Fitting an antibody to the helices of Cas2

One lysine stands out on a helix of our target, CRISPR-associated endoribonuclease Cas2 1 from Francisella tularensis subsp. novicida. Both chains of the starting antibody Fv meet there, holding it with a salt bridge, hydrogen bonds and side-chain packing. All the structures and binding outcomes described here come from computation, and none has been measured.

Target sequence: MQLRKEYLIAYDIEDNKTRTIIYKQLLAYGLKAVQKSVFWGYVSIAELNAIKRLFDSSLTISDKVFITRVNMHEQKLDYSFGYDDKTFKDWDEYGHI

Starting design: VH: QVQLVQSGAEVKKPGASVKVSCKGSGYTYTFYLVHWVRQAPGQRLEWIGEIINVGGVPKYNQKFKGRVTLTVDISASTAYMELSSLRSEDTAVYYCARVEPSDTDEIWGQGTLVTVSS VL: DVVMTQSPLSLPVTPGEPASISCRSSQSLILDGRDNLLNWYLQKPGQSPQLLIYSASKRASGVPDRFSGSGSGTDFTLKISRVEAEDVGVYYCMQDLVTPYTFGQGTKVEIK

Computed backbone of the complex, before any changes:
């Protein structure tokens, strides 16, 4: 299964060792850090489930995370500041060109 | 407290493979990350790669790309490092280190000497 | 690769006196605008490395408070407020921001 969907992931993690591991792992899944503690990109359902397990196993009651489907690649943002026009366009998912 | 016990010293010929085990004791299930690091005689420490016991993507030093494989057997609380196509410059002490991010603990195994000679 | 440069490489010390070790990285070690991914290790003679300091300034569990780390970005320092005989060994700084993670050359601390 190779279909990838576009997601936005944001977290608030208190412990710096945990925060560091999560950051590095989200990069390893091919997601892009677009703000402090905010990632954007494409993952498959299998990869998304693995990311959920990573959060479930590592986060504590003081931490927060959400993951949501987005369509920022194809749609102009309603508003942005501090981003160039290519931030959410440079993610060339294989086979979408 | 967790202790890490590594498998014993190995003597190998060039071209062979070695698989070093790193077994944790004290408890059988937590979230942790295992680093593998080596130290050739008289040299600085060199990072090989890392793997998380549950979830996550293994990371490798590209110097070893294609020759190193990291795995974890969760039920046995054991991490493995397999290094293939051995060369004489792979002679080193190989260490595993376990990082538990919910605590400040980082525990190192005792090291495994791998000697590669003809 | 990120190059980690330690100074000095050899540090003879007198017990009871302070010691200081410098580490410089070839690029900034700041993660996500907040955390410095610089660690300090001690490898005592004949032993495995042990973590002393992580995230530039945080002491690992069980590490005495005579050890302290400071610095940000590219310049970091490990200080020992009063050296004890048990503190001899080789000290390494290590960055874990960019793969491959890399260590400094090591600083050999010994009693003179």
């Amino acid at each position: 299964m190779q279909l990838r969907k576009e997601y936005l992931i944001a977290y608030d993690i208190e412990d710096n060792k945990t925060r560091t591991i999560i950051y590095k792992q989200l990069l390893a899944y091919g997601l892009k850090a677009v703000q402090k503690s905010v990632f954007w990109g494409y993952v498959s359902i299998a990869e998304l489930n693995a990311i959920k397990r990573l959060f479930d196993s590592s986060l504590t009651i003081s931490d927060k995370v959400f993951i949501t489907r987005v369509n920022m690649h194809e749609q102009k943002l309603d508003y942005s500041f501090g981003y160039d026009d290519k931030t959410f366009k440079d993610w060339d998912e294989y086979g979408h060109i | 407290q967790v202790q890490l016990v590594q498998s014993g010293a190995e003597v190998k010929k060039p071209g062979a493979s070695v698989k070093v085990s790193c077994k944790g004791s004290g408890y059988t299930y937590t979230f942790y990350l295992v680093h593998w690091v080596r130290q050739a005689p008289g040299q600085r420490l060199e990072w090989i790669g890392e793997i998380i016991n549950v979830g996550g993507v293994p990371k490798y030093n590209q110097k070893f790309k294609g020759r190193v494989t990291l795995t974890v057997d969760i039920s046995a609380s054991t991490a493995y490092m397999e290094l293939s196509s051995l060369r004489s410059e792979d002679t080193a002490v190989y260490y595993c280190a376990r990082v538990e991010p919910s605590d400040t603990d980082e525990i190192w195994g005792q090291g495994t000497l791998v000697t590669v000679s003809s | 690769d990120v190059v980690m440069t330690q100074s000095p490489l050899s540090l003879p010390v007198t017990p009871g006196e302070p010691a200081s070790i410098s580490c410089r990285s070839s690029q900034s070690l700041i993660l996500d605008g907040r955390d410095n991914l610089l660690n300090w290790y001690l490898q005592k003679p004949g032993q495995s490395p042990q973590l002393l300091i992580y995230s530039a300034s945080k002491r690992a569990s069980g590490v005495p408070d005579r050890f302290s780390g400071s610095g940000s970005g590219t310049d970091f320092t490990l200080k020992i407020s009063r050296v004890e005989a048990e503190d001899v060994g080789v000290y390494y700084c290590m960055q874990d921001l960019v793969t491959p993670y890399t260590f400094g050359q090591g600083t050999k601390v010994e009693i003179k």

Numbering runs sequentially along each chain, with no antibody scheme. Antibody residues are marked heavy-chain or light-chain, and the rest belong to the target.

That lysine is K24, and its salt-bridge partner is light-chain D96. The light chain also covers N16, K17, R19, T20 and Y23, while the heavy chain lies over I21, Q25, A28 and Y29 and reaches a second helix around L54. Each round is compared with the template, the best design so far.

Round 1. Does heavy-chain V57M + light-chain D32V + light-chain G33W confer improved recognition of the target? Prediction: No, recognition worsens. In the template, heavy-chain V57 rests against A28 and Y29, light-chain D32 hydrogen-bonds to the backbone of S37, and light-chain G33 grazes K36. Valine cannot make the aspartate's hydrogen bond, and tryptophan may not fit where glycine does. However, the variant cannot be placed reliably on the target, and no single mutation can be blamed. The template stays.

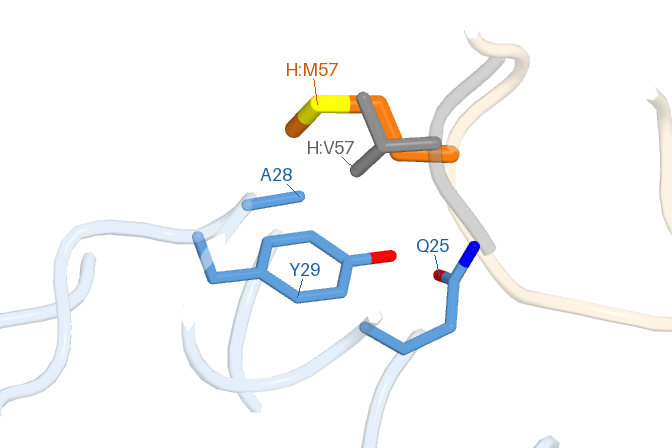
Heavy-chain V57M beside Q25, A28 and Y29, with the old side chain in gray, the new one in orange and target residues in blue. Dashes in these pictures mark polar contacts in a single prediction; the discussion ignores those that don't recur across predictions.

Round 2. Is heavy-chain D103K + light-chain R34G a neutral change as far as binding goes? Prediction: No, it's highly detrimental. Heavy-chain D103 has no lasting partner in the template, while light-chain R34 lies against R19 despite their shared positive charge. The variant's position is uncertain, so the cause is too. Glycine may sacrifice useful packing and loosen the loop, or the new lysine may be unwelcome at a site rich in positive charge. Neither mutation is kept.

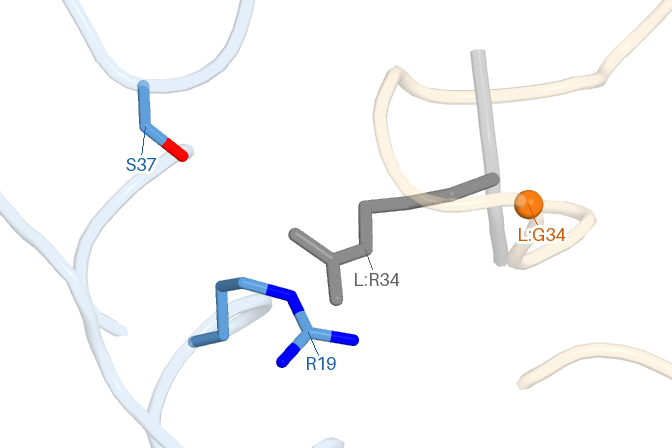
Light-chain R34G with target R19 and S37.

Round 3. Is binding gained or reduced with heavy-chain K59D? Prediction: Neither; it's about the same. Heavy-chain K59 leans on K24, so an aspartate could in principle form a salt bridge, but it finds no consistent contact. Meanwhile K17 trades heavy-chain P101 and T104 for heavy-chain V99. The template keeps its lysine.

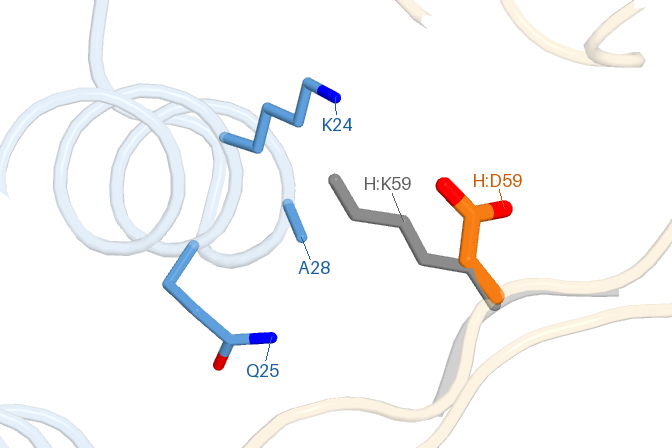
Heavy-chain K59D with target K24, Q25 and A28.

Round 4. Does heavy-chain F31H + I52F improve recognition of the target? Prediction: Yes, recognition improves. Heavy-chain I52, in CDR-H2, contacts only Q25, whereas phenylalanine spreads across I21, K24, Q25 and A28. In CDR-H1, heavy-chain F31 touches I21, L54, S57 and S58, while histidine sits against R53 and L54. The antibody shifts, and heavy-chain V57 exchanges its hydrogen bond to Q25 for one to the backbone of A28. A broad ring covering the helix is a plausible source of the gain, though this round cannot separate the mutations. Both enter the template.

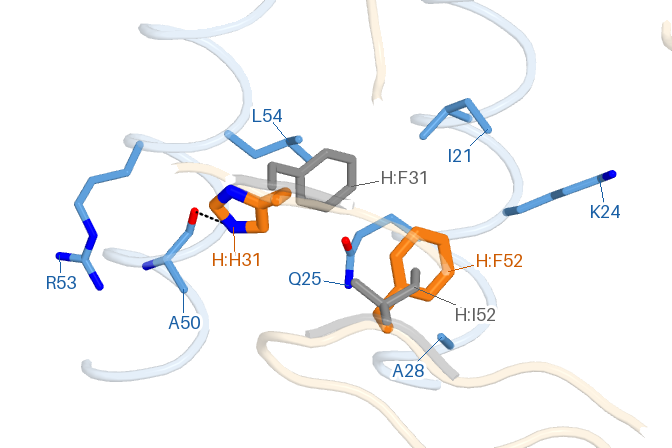
Heavy-chain F31H + I52F among target I21, K24, Q25, A28, R53 and L54, with the old binder overlaid on the new pose.

Round 5. Is heavy-chain K59L neutral for binding? Prediction: No, it's detrimental. The lysine now only brushes L27, and leucine does little more at Q25 and A28. The antibody moves, however: heavy-chain H31 leaves R53 and L54 for S57, and heavy-chain F52 loses K24 while gaining L54. The cost may lie in this rearrangement, since the local contacts explain little. The template is unchanged.

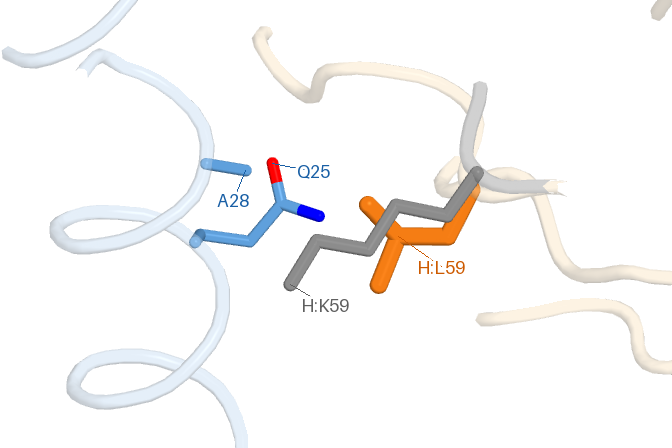
Heavy-chain K59L near target Q25 and A28, with the old binder overlaid on the new pose.

Round 6. Is binding gained or reduced with heavy-chain G55F? Prediction: Greatly reduced. This CDR-H2 glycine just skims Q25 and Y29, and with phenylalanine the model finds no convincing arrangement of the complex. A large ring may crowd the helix or distort the loop. The mutation is dropped.

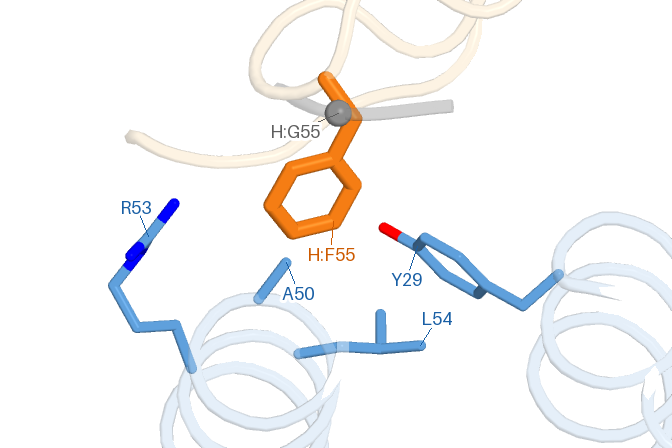
Heavy-chain G55F with target Y29, A50, R53 and L54, the old binder superimposed on the new pose.

Round 7. Does heavy-chain H31F confer improved recognition of the target? Prediction: Yes, recognition improves slightly. Both rings lie against R53 and L54, and in this setting the more hydrophobic one may suit the leucine and the arginine's carbon chain a little better. The new template differs from the start only by heavy-chain I52F, which isolates that mutation as the source of the predicted gain in round 4.

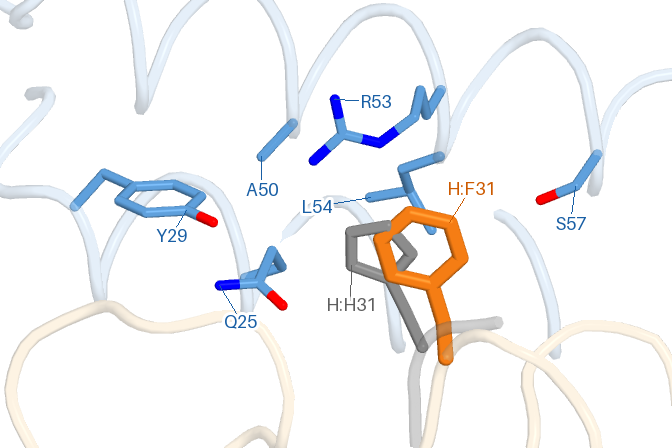
Heavy-chain H31F with target residues including R53, L54 and S57.

Round 8. Is heavy-chain F52S + light-chain G33Q + light-chain D35E a neutral change for binding? Prediction: No, it's strongly detrimental. Serine is too small to replace the ring spanning I21, K24, Q25 and A28. Glutamine adds bulk near K36, and glutamate lengthens the side chain that forms a salt bridge with R19. Any of these could hurt, and there is no trustworthy structure to help decide. The template stands.

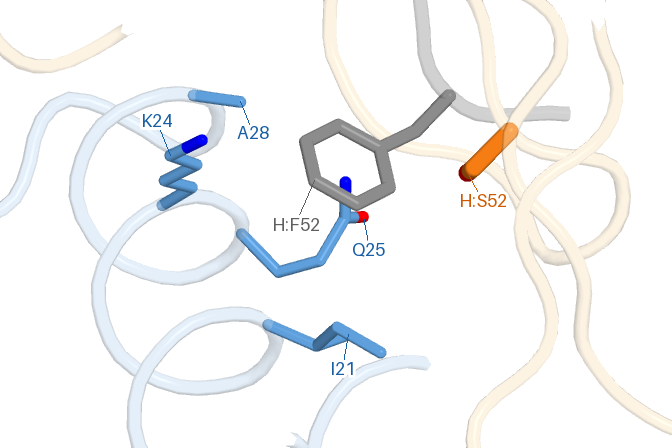
Heavy-chain F52S with target I21, K24, Q25 and A28.

Round 9. Is binding gained or reduced with heavy-chain G56K? Prediction: Sharply reduced. The glycine lightly touches A28 and Y29, while lysine holds on to nothing. Heavy-chain F52 loses K24 and A28, and heavy-chain V54 loses a backbone hydrogen bond to Y29, although new contacts appear elsewhere. Glycine may permit a loop shape that keeps these neighbors seated, and it stays in the template.

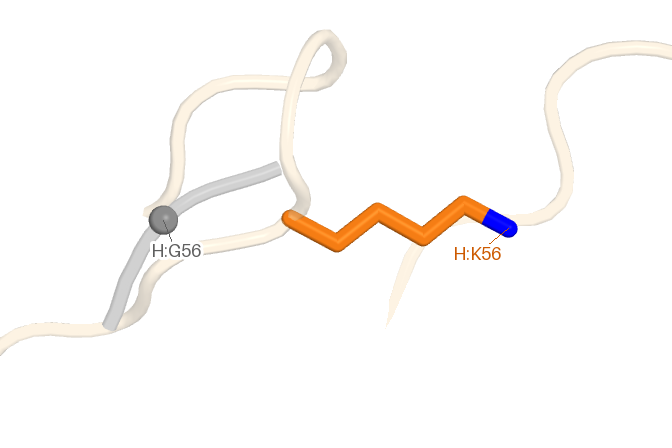
Heavy-chain G56K, with the old binder overlaid on the new pose and no target residue near enough to show.

Round 10. Does heavy-chain F31H + heavy-chain E100A + light-chain K58S improve recognition of the target? Prediction: Yes, recognition improves. Histidine keeps the packing against R53 and L54 and adds a hydrogen bond to S57. Light-chain S58 hydrogen-bonds to N16, which the lysine merely rested against, while light-chain S55 loses its own bond there. Heavy-chain position 100 remains at the fringe of K17 and I21. The new polar contacts may help, but the credit belongs to the set, and all three mutations are carried forward.

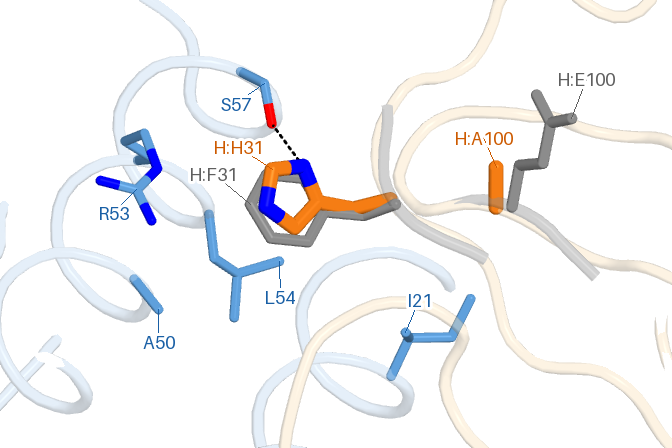
Heavy-chain F31H + E100A with target I21, A50, R53, L54 and S57.

Round 11. Is heavy-chain G55P neutral as far as binding goes? Prediction: No, it's slightly beneficial. Proline settles against A28 and Y29, where glycine offered little contact. Heavy-chain V54 also gains packing with Y29, and heavy-chain H31 moves its hydrogen bond from S57 to Y29. Unlike the phenylalanine of round 6, this compact ring seems to fit the space, and it may steady the loop. It joins the template.

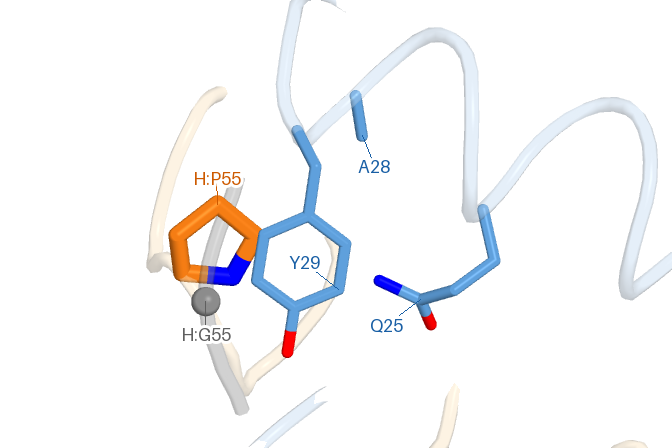
Heavy-chain G55P beside target Q25, A28 and Y29.

Round 12. Is binding gained or reduced with heavy-chain V34I? Prediction: Neither; it's essentially unchanged. Neither side chain engages the target from this CDR-H1 position. Some light-chain packing appears at Y23 and N16 without evident benefit, and the template retains valine.

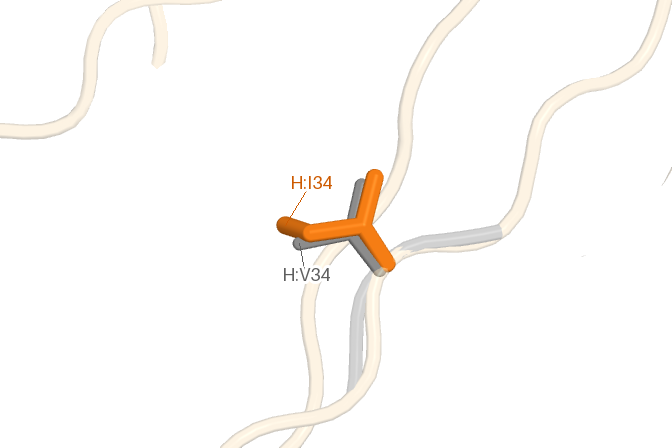
Heavy-chain V34I, with no target residue close enough to draw.

Round 13. Does heavy-chain P58A confer improved recognition of the target? Prediction: Yes, by a small margin. Neither proline nor alanine makes a lasting contact here, so the interface does not explain the result. Removing the proline might let CDR-H2 relax a little. Alanine goes into the template.

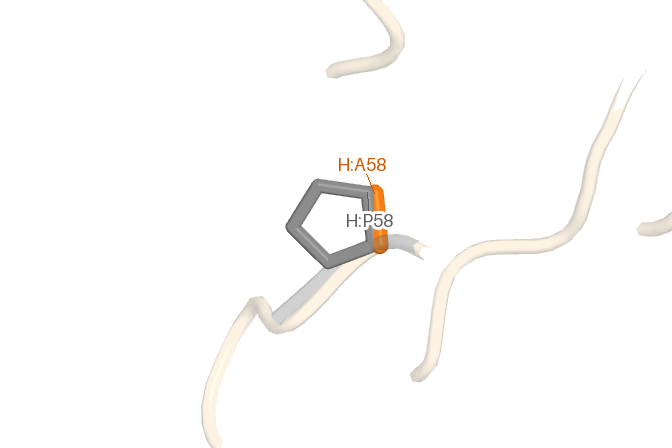
Heavy-chain P58A, with no target residue within drawing range.

Round 14. Is light-chain L31F a neutral change for binding? Prediction: No, it's detrimental. This CDR-L1 leucine lies against both T20 and Y23, but phenylalanine keeps only Y23. The hydrogen bond from light-chain D32 to S37 disappears, as does the salt bridge from heavy-chain E106 to K17. New heavy-chain contacts with the target's terminal H96 and I97 apparently do not compensate. The flat ring probably fits less well than branched leucine, which remains in the template.

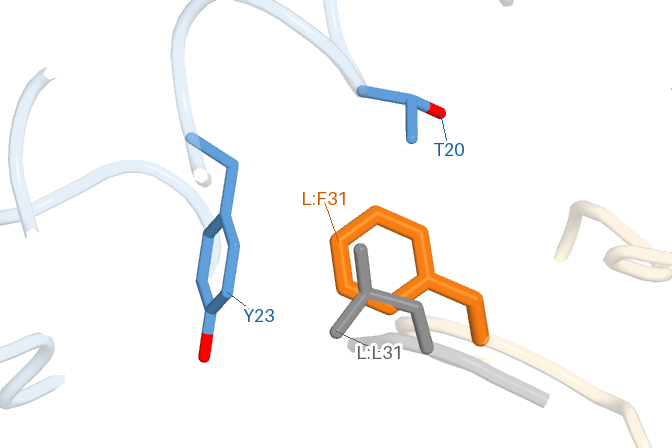
Light-chain L31F beside target T20 and Y23.

Round 15. Is binding gained or reduced with heavy-chain H31F on the current template? Prediction: Greatly reduced. Histidine now contacts Q25, Y29 and L54 and hydrogen-bonds to Y29. Phenylalanine cannot make that bond and lies against R53, L54 and S57, while heavy-chain V54 loses its packing with Y29 and heavy-chain P55 loses A28. The same mutation is mildly favorable in round 7, where histidine has no such bond, which suggests that its value depends on having a polar partner. Histidine stays.

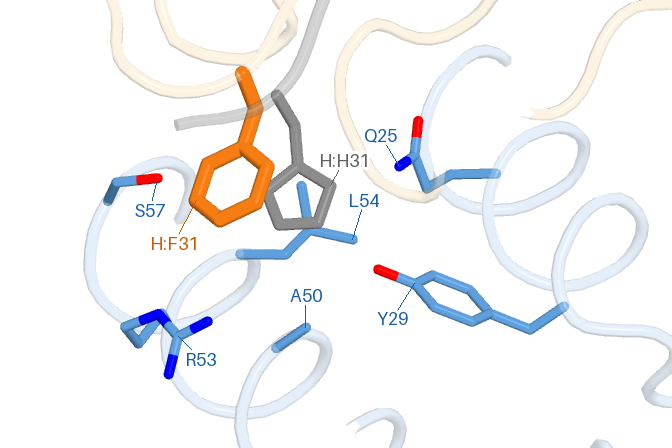
Heavy-chain H31F with target Q25, Y29, R53, L54 and S57.

The best design overall is the template from round 13, predicted to bind far better than the start. It carries heavy-chain F31H + I52F + G55P + P58A + E100A and light-chain K58S.

Final design: VH: QVQLVQSGAEVKKPGASVKVSCKGSGYTYTHYLVHWVRQAPGQRLEWIGEIFNVPGVAKYNQKFKGRVTLTVDISASTAYMELSSLRSEDTAVYYCARVAPSDTDEIWGQGTLVTVSS VL: DVVMTQSPLSLPVTPGEPASISCRSSQSLILDGRDNLLNWYLQKPGQSPQLLIYSASSRASGVPDRFSGSGSGTDFTLKISRVEAEDVGVYYCMQDLVTPYTFGQGTKVEIK

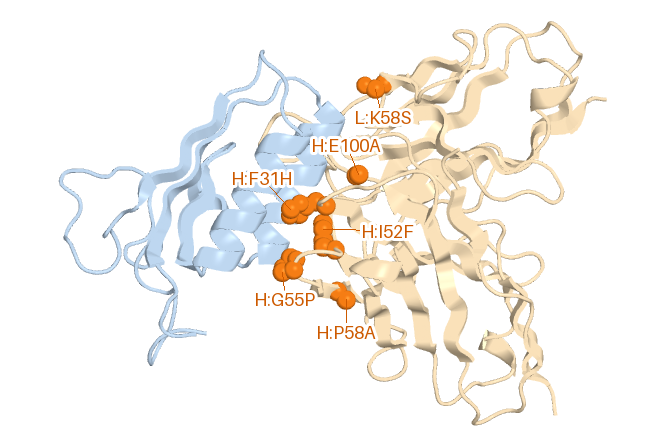
The whole final complex, with the target in pale blue, the antibody in pale orange and side chains that differ from the start as orange spheres.

So what does this target want? Along the helix face from K24 to Y29, the predictions favor a broad aromatic ring at heavy-chain 52, a compact proline at heavy-chain 55 and glycine at heavy-chain 56. In that setting they prefer histidine at heavy-chain 31, where it can both pack and hydrogen-bond to Y29. Heavy-chain V99 and P101 provide nonpolar cover for I21.

The favored design also answers the target's positive charges with acids: heavy-chain E106 at K17, light-chain D35 at R19 and light-chain D96 at K24, though none is tested alone. It keeps a branched leucine at light-chain 31 against T20 and Y23, with short polar side chains at light-chain 32 and 58 bonding to S37 and N16, respectively.

The predictions argue against a bulky ring at heavy-chain 55 or light-chain 31, lysine at heavy-chain 56 and leucine at heavy-chain 59. They also favor rechecking a position whenever its surroundings change, because the preferred side chain can change with them.